# Nanobody substitutions against a Bacteroidota HPt domain-containing protein

Target, an HPt domain-containing protein from Bacteroidota: MESTYKHIDLTYVTEIADGNNDLIRELVTIFKSQVIEYRAEFYLHLNNENWESLGALAHKAKSSVAVMGIKILAADLKRLELLAREAKDISVYPEIVKSFDIITNEAVVELDDYVSKLD

Starting nanobody: QVQLVESGGGLVQAGGSLRLSCAASRSIRAMLYAGWYRQAPGKQRELVADILSDDSTNYADSVKGRFTIARDNAKNTAYLQMNSLKPEDTAVYYCNALVLGDSADDLWGQGTQVTVSS

Folding the sequences together gives this model.
Amino acid sequence: MESTYKHIDLTYVTEIADGNNDLIRELVTIFKSQVIEYRAEFYLHLNNENWESLGALAHKAKSSVAVMGIKILAADLKRLELLAREAKDISVYPEIVKSFDIITNEAVVELDDYVSKLD
Amino acid sequence: QVQLVESGGGLVQAGGSLRLSCAASRSIRAMLYAGWYRQAPGKQRELVADILSDDSTNYADSVKGRFTIARDNAKNTAYLQMNSLKPEDTAVYYCNALVLGDSADDLWGQGTQVTVSS
Repeated sequence: MESTYKHIDLTYVTEIADGNNDLIRELVTIFKSQVIEYRAEFYLHLNNENWESLGALAHKAKSSVAVMGIKILAADLKRLELLAREAKDISVYPEIVKSFDIITNEAVVELDDYVSKLD
Repeated sequence: QVQLVESGGGLVQAGGSLRLSCAASRSIRAMLYAGWYRQAPGKQRELVADILSDDSTNYADSVKGRFTIARDNAKNTAYLQMNSLKPEDTAVYYCNALVLGDSADDLWGQGTQVTVSS
């Protein structure tokens, strides 16, 4: 990486974009839209105690954060996915969702900084 | 530009099988996410199955053991094999994919009807 970020690691994104910075900008734009939708859905599923949907969303969101190299969130979302499938340790679900909310907000700031430095 | 083209739906008796296909209309670099959703009349759209870039998969509880998702990257296509179909599987099935080609696009197919008669 040309710069060190707290959350994001764009090694994978730069590999698949293969020198096309416009693809990187588009992927960042998609990610920003996805995390807004996922936050709303995460809180909805928590409030409705819909654990199957919560786990399915964690699985999909894991893919999105993994593309941006946000390893801590990818691990937390994998844990949430597995726990929610068995309705185990329900008391930790709000903590993981809050972590997703906070870390994706910080990651978007980092992604904006990265995109601002692209040619 | 790039579109997702769904096929393989139709009318089938309970216990039967169908295979849905979701193909990118043009050559692409990658299908980073592919998922099948369904929506029955009066119900919200629900996830049926998806497959991630690392080939990990997820299935709705109602279809586990009966449905299988697969992706063929060489053909830019995702498949949903549906076995042991039940009347409650009746719905419009939609493909959703994050496609990386000349541009990055989060796309939905037009939907294909699956009807399972009792």

All structures and binding outcomes here are computed, not measured.

## 1. p.Gly101Ile

Gly101, in the binder's CDR3 loop, only grazes target Leu23. Isoleucine here is predicted to weaken binding, and the starting nanobody remains the incumbent. The variant has no reliable modelled placement, so contacts cannot explain the loss. A branched side chain may restrict a loop shape that glycine allows.

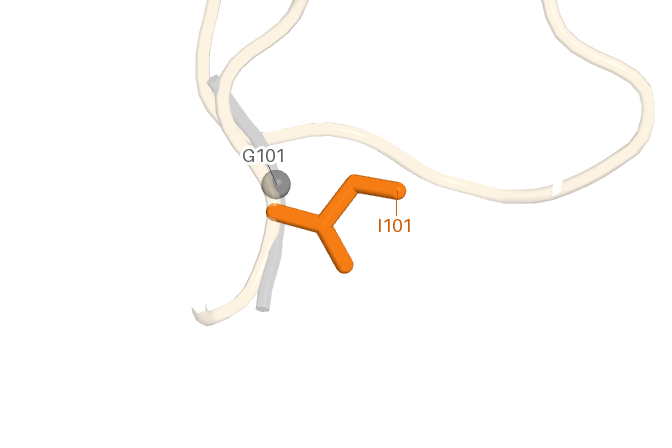
The p.Gly101Ile site, with the old residue gray and the new orange; target residues, blue in close-ups, are too distant to appear here. Each close-up shows one of several predicted models, with close polar atoms joined by dashes; only those that persist from model to model count as bonds in the text.

## 2. p.Leu100Ala

Leu100 in CDR3 rests against a hydrophobic patch formed by target Ile16, Leu23 and Leu27. Alanine is predicted to be tolerated, with no gain, so the incumbent stays. Ala100 merely brushes target Ile16 and Leu23. Adjustments elsewhere may compensate, including a new backbone hydrogen bond from binder Asp102 to target Asn20.

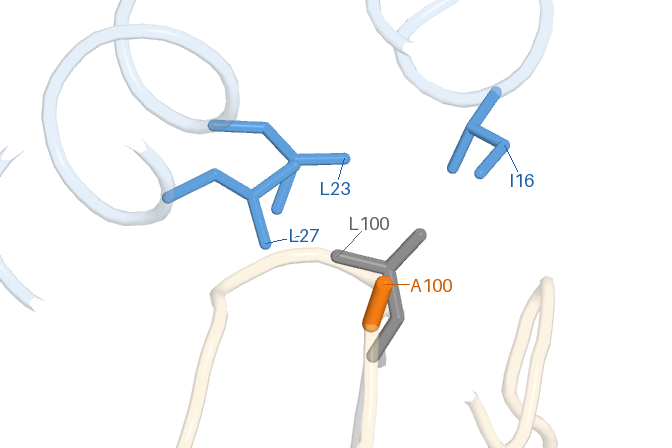
The p.Leu100Ala substitution beside target Ile16, Leu23 and Leu27.

## 3. p.Ser56Ala and p.Asp105Ile

Ser56 in CDR2 lightly contacts target His59, and Asp105 in CDR3 skims target Ile30. Predicted affinity is essentially unchanged, and neither substitution is kept. Both new residues remain marginal contacts, while binder Asn96 loses its hydrogen bond to target Lys60. The added hydrophobic surface probably stays too exposed to help.

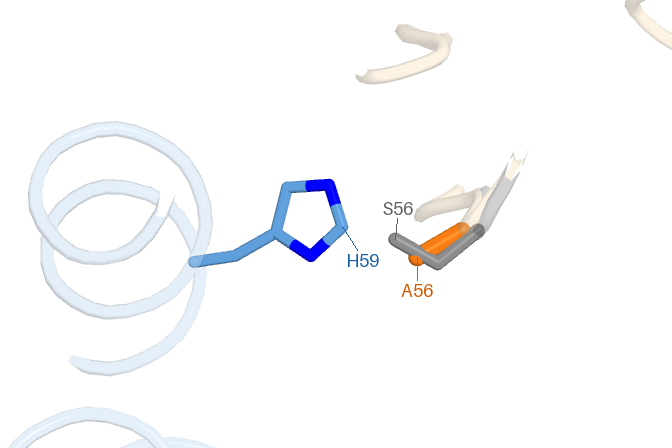
The p.Ser56Ala substitution beside target His59.

## 4. p.Ser53Asp

Ser53 in CDR2 just reaches target Tyr12. Aspartate is predicted to strengthen binding greatly, and this variant becomes the incumbent. Asp53 hydrogen-bonds to that tyrosine, although packing is lost between binder Arg29 and target Leu23 and between binder Leu100 and target Leu27. The likely benefit is a longer polar side chain that turns a glancing contact into a specific bond.

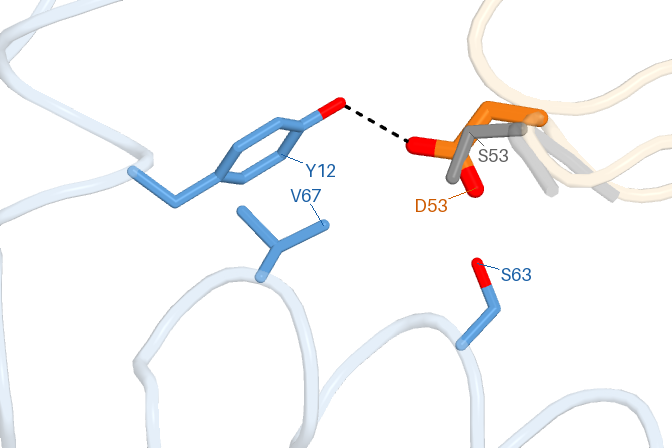
The p.Ser53Asp substitution with target Tyr12, Ser63 and Val67.

## 5. p.Asp53Leu and p.Asn58Pro

In CDR2, Asp53 hydrogen-bonds to target Tyr12, while Asn58 lies against target His59 and hydrogen-bonds to target Arg85. The pair comes out far behind in the prediction and is dropped. Leu53 packs against target Tyr12 and Val67, and Pro58 against target His59, but both hydrogen bonds are gone. New bonds from binder Tyr33 and Asp106 to target Gln34 apparently cannot compensate. Proline may also strain the backbone.

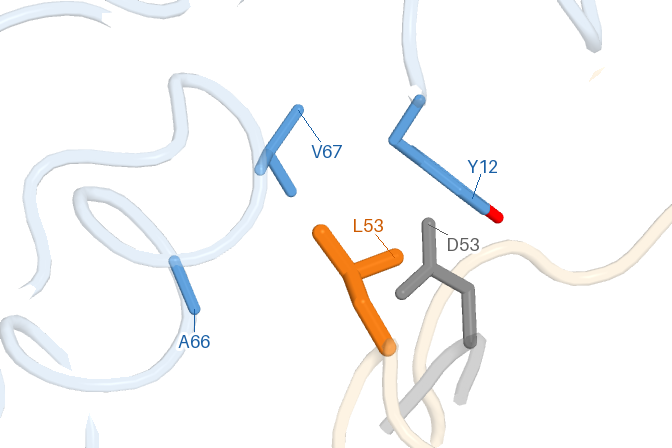
The p.Asp53Leu substitution near target Tyr12, Ala66 and Val67, with the old binder superimposed on the new pose.

## 6. p.Tyr33Gly and p.Ser56Gly

Tyr33 in CDR1 leans on target Lys60, and binder Ser56 grazes target His59. Predicted affinity falls sharply, leaving the incumbent in place. No dependable binding arrangement emerges. Removing the aromatic ring could cost packing along the lysine, and two glycines could loosen the loops, but their effects cannot be separated.

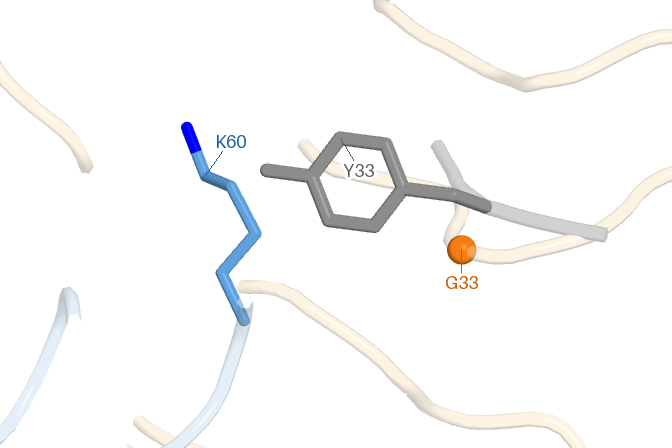
The p.Tyr33Gly substitution beside target Lys60.

## 7. p.Asn96Phe and p.Gly101Ala

In CDR3, Asn96 hydrogen-bonds to target Lys60 and Gly101 skims target Leu23. Together the substitutions are predicted to be severely damaging, and both are discarded. The variant's position on the target is uncertain. Phenylalanine cannot reproduce the amide's hydrogen bond, and losing glycine may also hurt, as in variant 1.

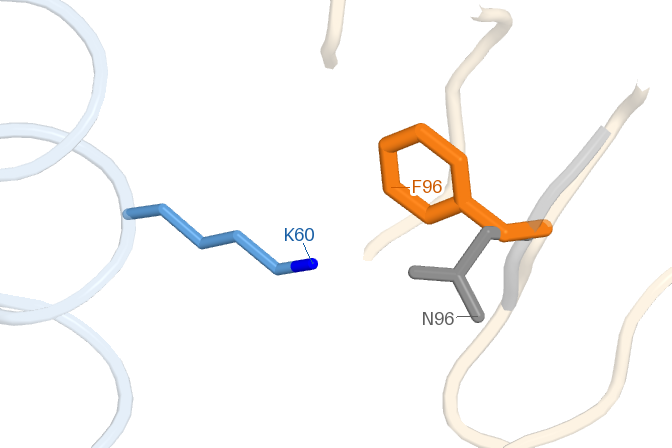
The p.Asn96Phe substitution near target Lys60, with the variant overlaid on the earlier design's pose.

## 8. p.Asp102Gly

Asp102 in CDR3 makes only faint contact with target Leu23. Glycine is predicted to destabilize the complex greatly, so aspartate stays. The model gives no trustworthy geometry, and the old contact does not explain so large an effect. Aspartate may help maintain the loop's shape, which a second consecutive glycine would make more flexible.

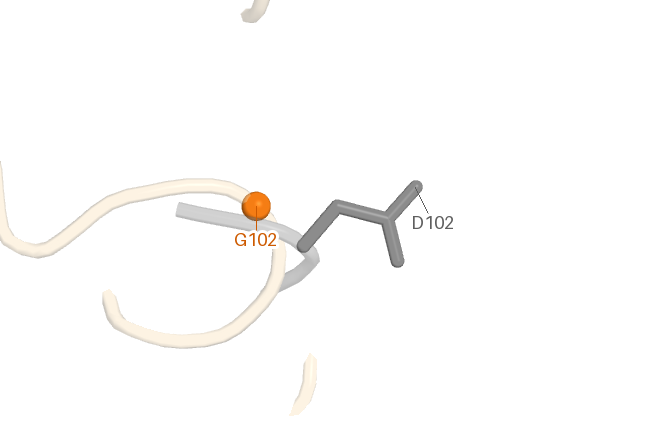
The p.Asp102Gly variant overlaid on the earlier design's pose, with no target residue near enough to draw.

## 9. p.Asn58Arg and p.Asp105Ser

Binder Asn58 touches target His59 and hydrogen-bonds to target Arg85, while binder Asp105 brushes target Ile30. This variant comes out ahead in the prediction and becomes the incumbent, carrying Asp53 with it.

Arg58 lies across target Gly55, Ala56 and His59 and forms a salt bridge with target Glu81, despite the nearby positive charge of target Arg85. Binder Ser105 remains peripheral, and binder Asp106 gains a hydrogen bond to target Gln34. Arginine's reach and charge offer a plausible explanation, although this variant does not isolate either substitution.

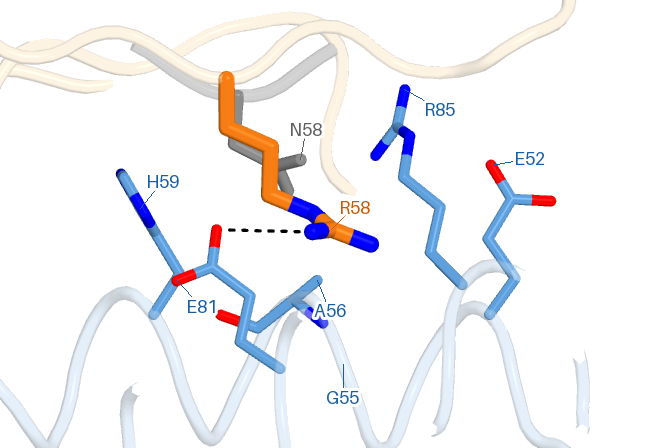
The p.Asn58Arg substitution with target Glu52, Gly55, Ala56, His59, Glu81 and Arg85.

## 10. p.Leu32Met and p.Tyr33Trp

In CDR1, Leu32 lightly touches target Tyr12, Ile16 and Ser63, and Tyr33 rests on target Lys60. The combination is predicted to weaken binding greatly and is not retained. Its contacts cannot be assigned with confidence. The larger indole ring may fit poorly, or flexible methionine may disturb the neighbouring packing.

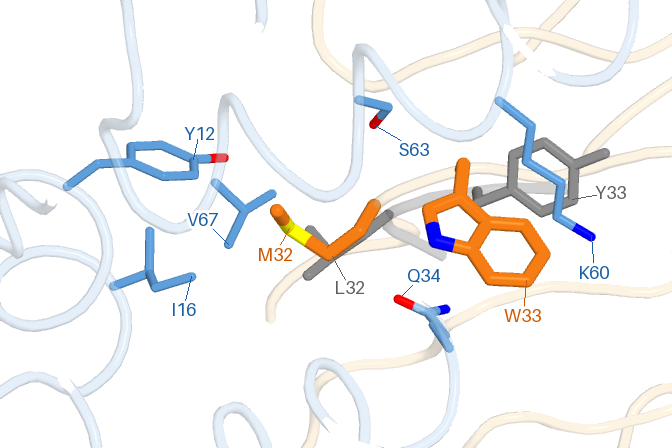
The p.Leu32Met and p.Tyr33Trp substitutions among target Tyr12, Ile16, Gln34, Lys60, Ser63 and Val67.

## 11. p.Tyr33Phe and p.Leu100Thr

Binder Tyr33 contacts target Lys60, while binder Leu100 covers target Ile16 and Leu23. Predicted affinity falls steeply, and the incumbent stands. The variant finds no convincing placement. Phenylalanine removes the tyrosine hydroxyl, and threonine brings a hydroxyl to a hydrophobic patch, so either could contribute. Size alone at position 100 seems an unlikely cause, since alanine is tolerated in variant 2.

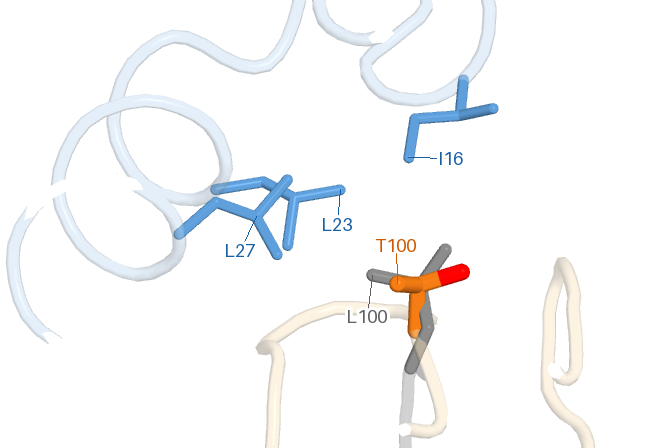
The p.Leu100Thr substitution beside target Ile16, Leu23 and Leu27.

## 12. p.Arg29Trp and p.Leu52Tyr

Arg29 in CDR1 hydrogen-bonds to the backbone of target Ile16, and Leu52 in CDR2 sits against target His59 and Ser63. The prediction puts this pair far behind, and it is set aside. With no reliable structure, the cause is uncertain. Loss of arginine's bond and crowding by either aromatic ring are both plausible.

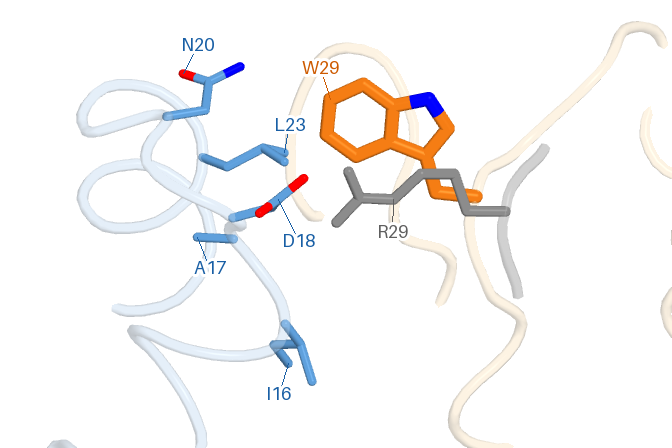
The p.Arg29Trp substitution near target Ile16, Ala17, Asp18, Asn20 and Leu23, with the variant overlaid on the earlier design's pose.

## 13. p.Met31Ile and p.Leu100Val

Met31 in CDR1 has no consistent target contact, whereas binder Leu100 meets target Ile16 and Leu23. The substitutions are predicted to be tolerated but do not displace the incumbent. Ile31 also lacks a steady partner, and Val100 preserves both contacts. A smaller nonpolar side chain appears sufficient for this patch.

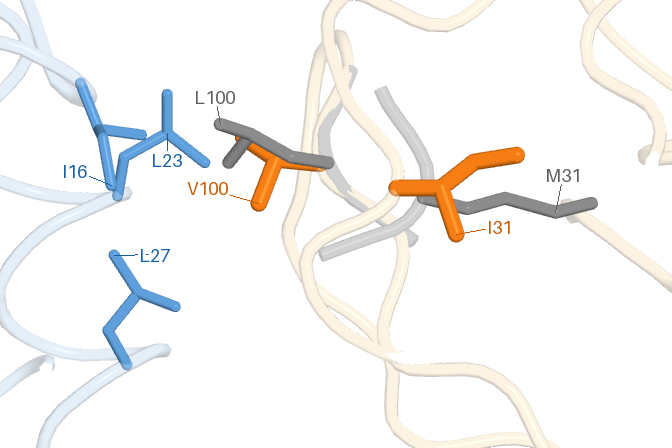
The p.Leu100Val and p.Met31Ile substitutions, shown with target Ile16, Leu23 and Leu27.

## 14. p.Asp53His and p.Ser56Asp

In CDR2, Asp53 hydrogen-bonds to target Tyr12, and Ser56 only skims target His59. Predicted affinity rises, and both substitutions enter the incumbent.

His53 nestles against target Tyr12, Ser63 and Val67 and hydrogen-bonds to that serine. Asp56 forms a salt bridge with target Lys62, though it also approaches the negatively charged target Glu81. Histidine seems to combine packing like leucine's with a hydrogen bond like aspartate's, but the gain could come from either position or both.

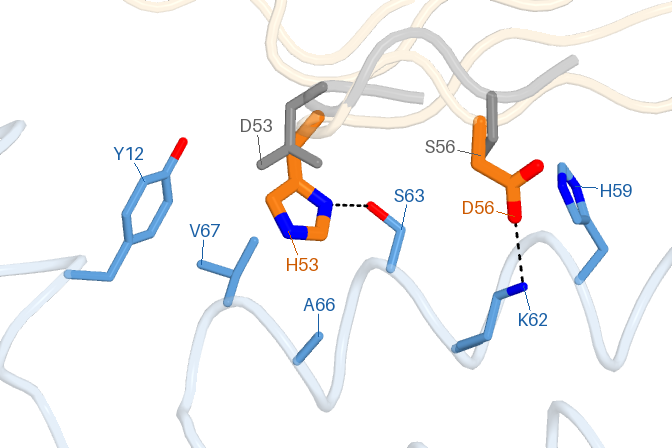
The p.Asp53His and p.Ser56Asp substitutions with target Tyr12, His59, Lys62, Ser63, Ala66 and Val67.

## 15. p.Leu98Ala and p.Leu100Gln

In CDR3, Leu98 presses against target Ile30, and Leu100 against target Ile16 and Leu23. The variant is predicted to destabilize the complex severely and is dropped. Ala98 only grazes target Gln34, and Gln100 retains just target Leu23. Binder Arg58 gains a salt bridge to target Glu52, while binder Asp61 loses its backbone bond to that residue. Thinning two hydrophobic contacts at once is the likely cost.

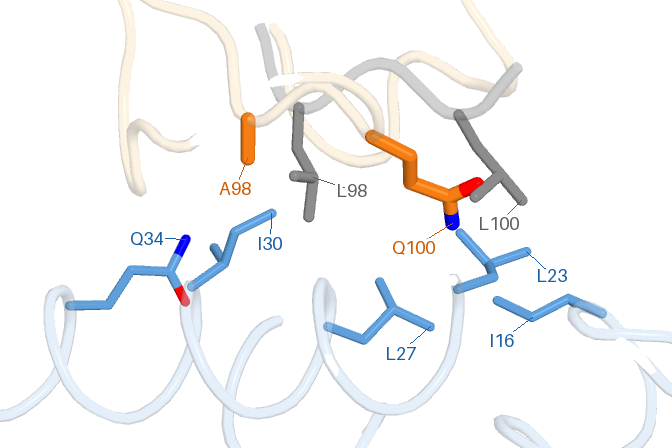
The p.Leu100Gln and p.Leu98Ala substitutions with target Ile16, Leu23, Leu27, Ile30 and Gln34.

## 16. p.Asp50Ile

Asp50 in CDR2 hydrogen-bonds to target His59. Isoleucine is predicted to be highly damaging, so the incumbent holds. Ile50 has no stable target contact, and the nanobody shifts. Binder Arg29 and His53 lose their hydrogen bonds to target Ile16 and Ser63, respectively, and framework Leu47 leaves target Ala56. These scattered losses suggest that the aspartate helps orient the whole binder.

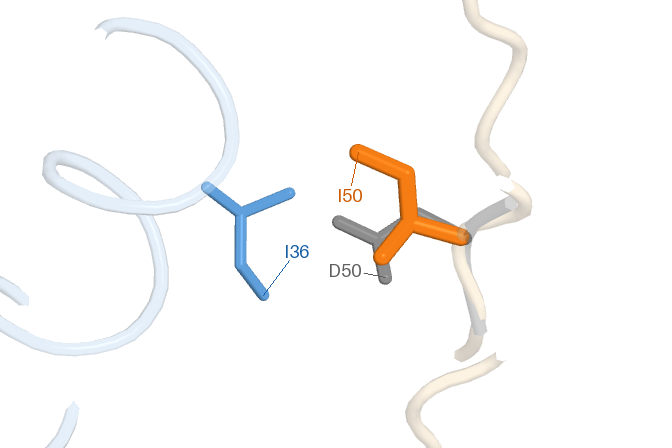
The p.Asp50Ile substitution with target Ile36, the old binder superimposed on the new pose.

## 17. p.Arg58Tyr

Binder Arg58 spans target Gly55, Ala56 and His59 and pairs with target Glu81. With tyrosine, predicted affinity falls a long way, and arginine is retained. Tyr58 packs against all four residues and target Arg85, and hydrogen-bonds to the backbone of target Ala56. Framework Tyr37 also gains a bond to target Lys60. The salt bridge is gone, however, which suggests that charge pairing matters more here than added contact.

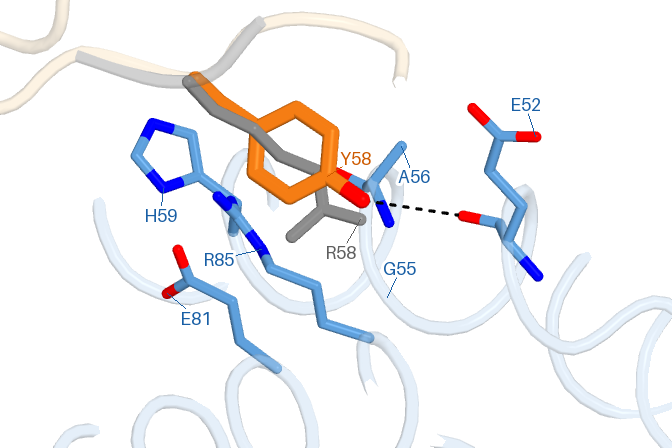
The p.Arg58Tyr substitution with target Glu52, Gly55, Ala56, His59, Glu81 and Arg85.

## The resulting design and what the target wants

The best design overall is variant 14: QVQLVESGGGLVQAGGSLRLSCAASRSIRAMLYAGWYRQAPGKQRELVADILHDDDTRYADSVKGRFTIARDNAKNTAYLQMNSLKPEDTAVYYCNALVLGDSASDLWGQGTQVTVSS

It carries p.Ser53His, p.Ser56Asp, p.Asn58Arg and p.Asp105Ser. It comes out far ahead of the starting nanobody in the prediction, with a confidently modelled interface.

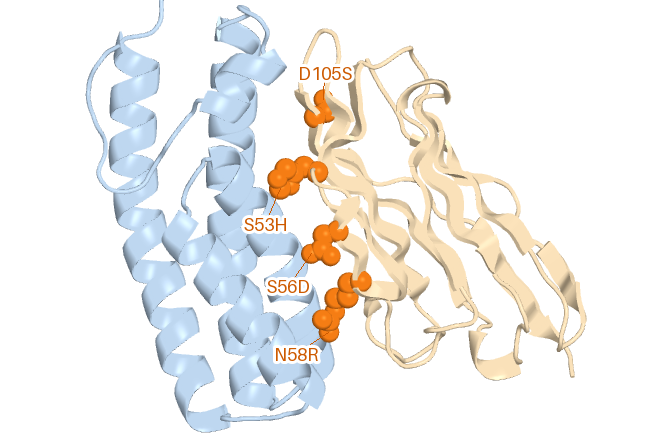
The whole final complex, with the target pale blue, the binder pale orange and side chains that differ from the start as orange spheres.

The predictions favor a CDR2 that matches the target's polar and charged groups. Binder position 50 suits aspartate, bonded to target His59, and position 58 suits a long, positive side chain reaching target Glu81. Position 53 benefits from a side chain able to hydrogen-bond with target Tyr12 or Ser63. An acidic residue at 56 complements target Lys62, although its benefit is seen only together with binder His53.

In CDR3, the predictions favor nonpolar contact from Leu98 to target Ile30 and from position 100 to target Ile16 and Leu23. Leucine, valine and alanine all serve at 100, while polar replacements appear only in damaging pairs. Binder positions 31 and 105 seem permissive.

Binder Arg29, Leu32, Tyr33, Leu52 and Asn96 are prudent to retain, though the evidence comes from paired substitutions. The clearest predicted hazards are making Asp50 hydrophobic, trading the charge of Arg58 for aromatic packing, and replacing Gly101 or Asp102, binder loop residues that appear to matter despite scarcely reaching the target.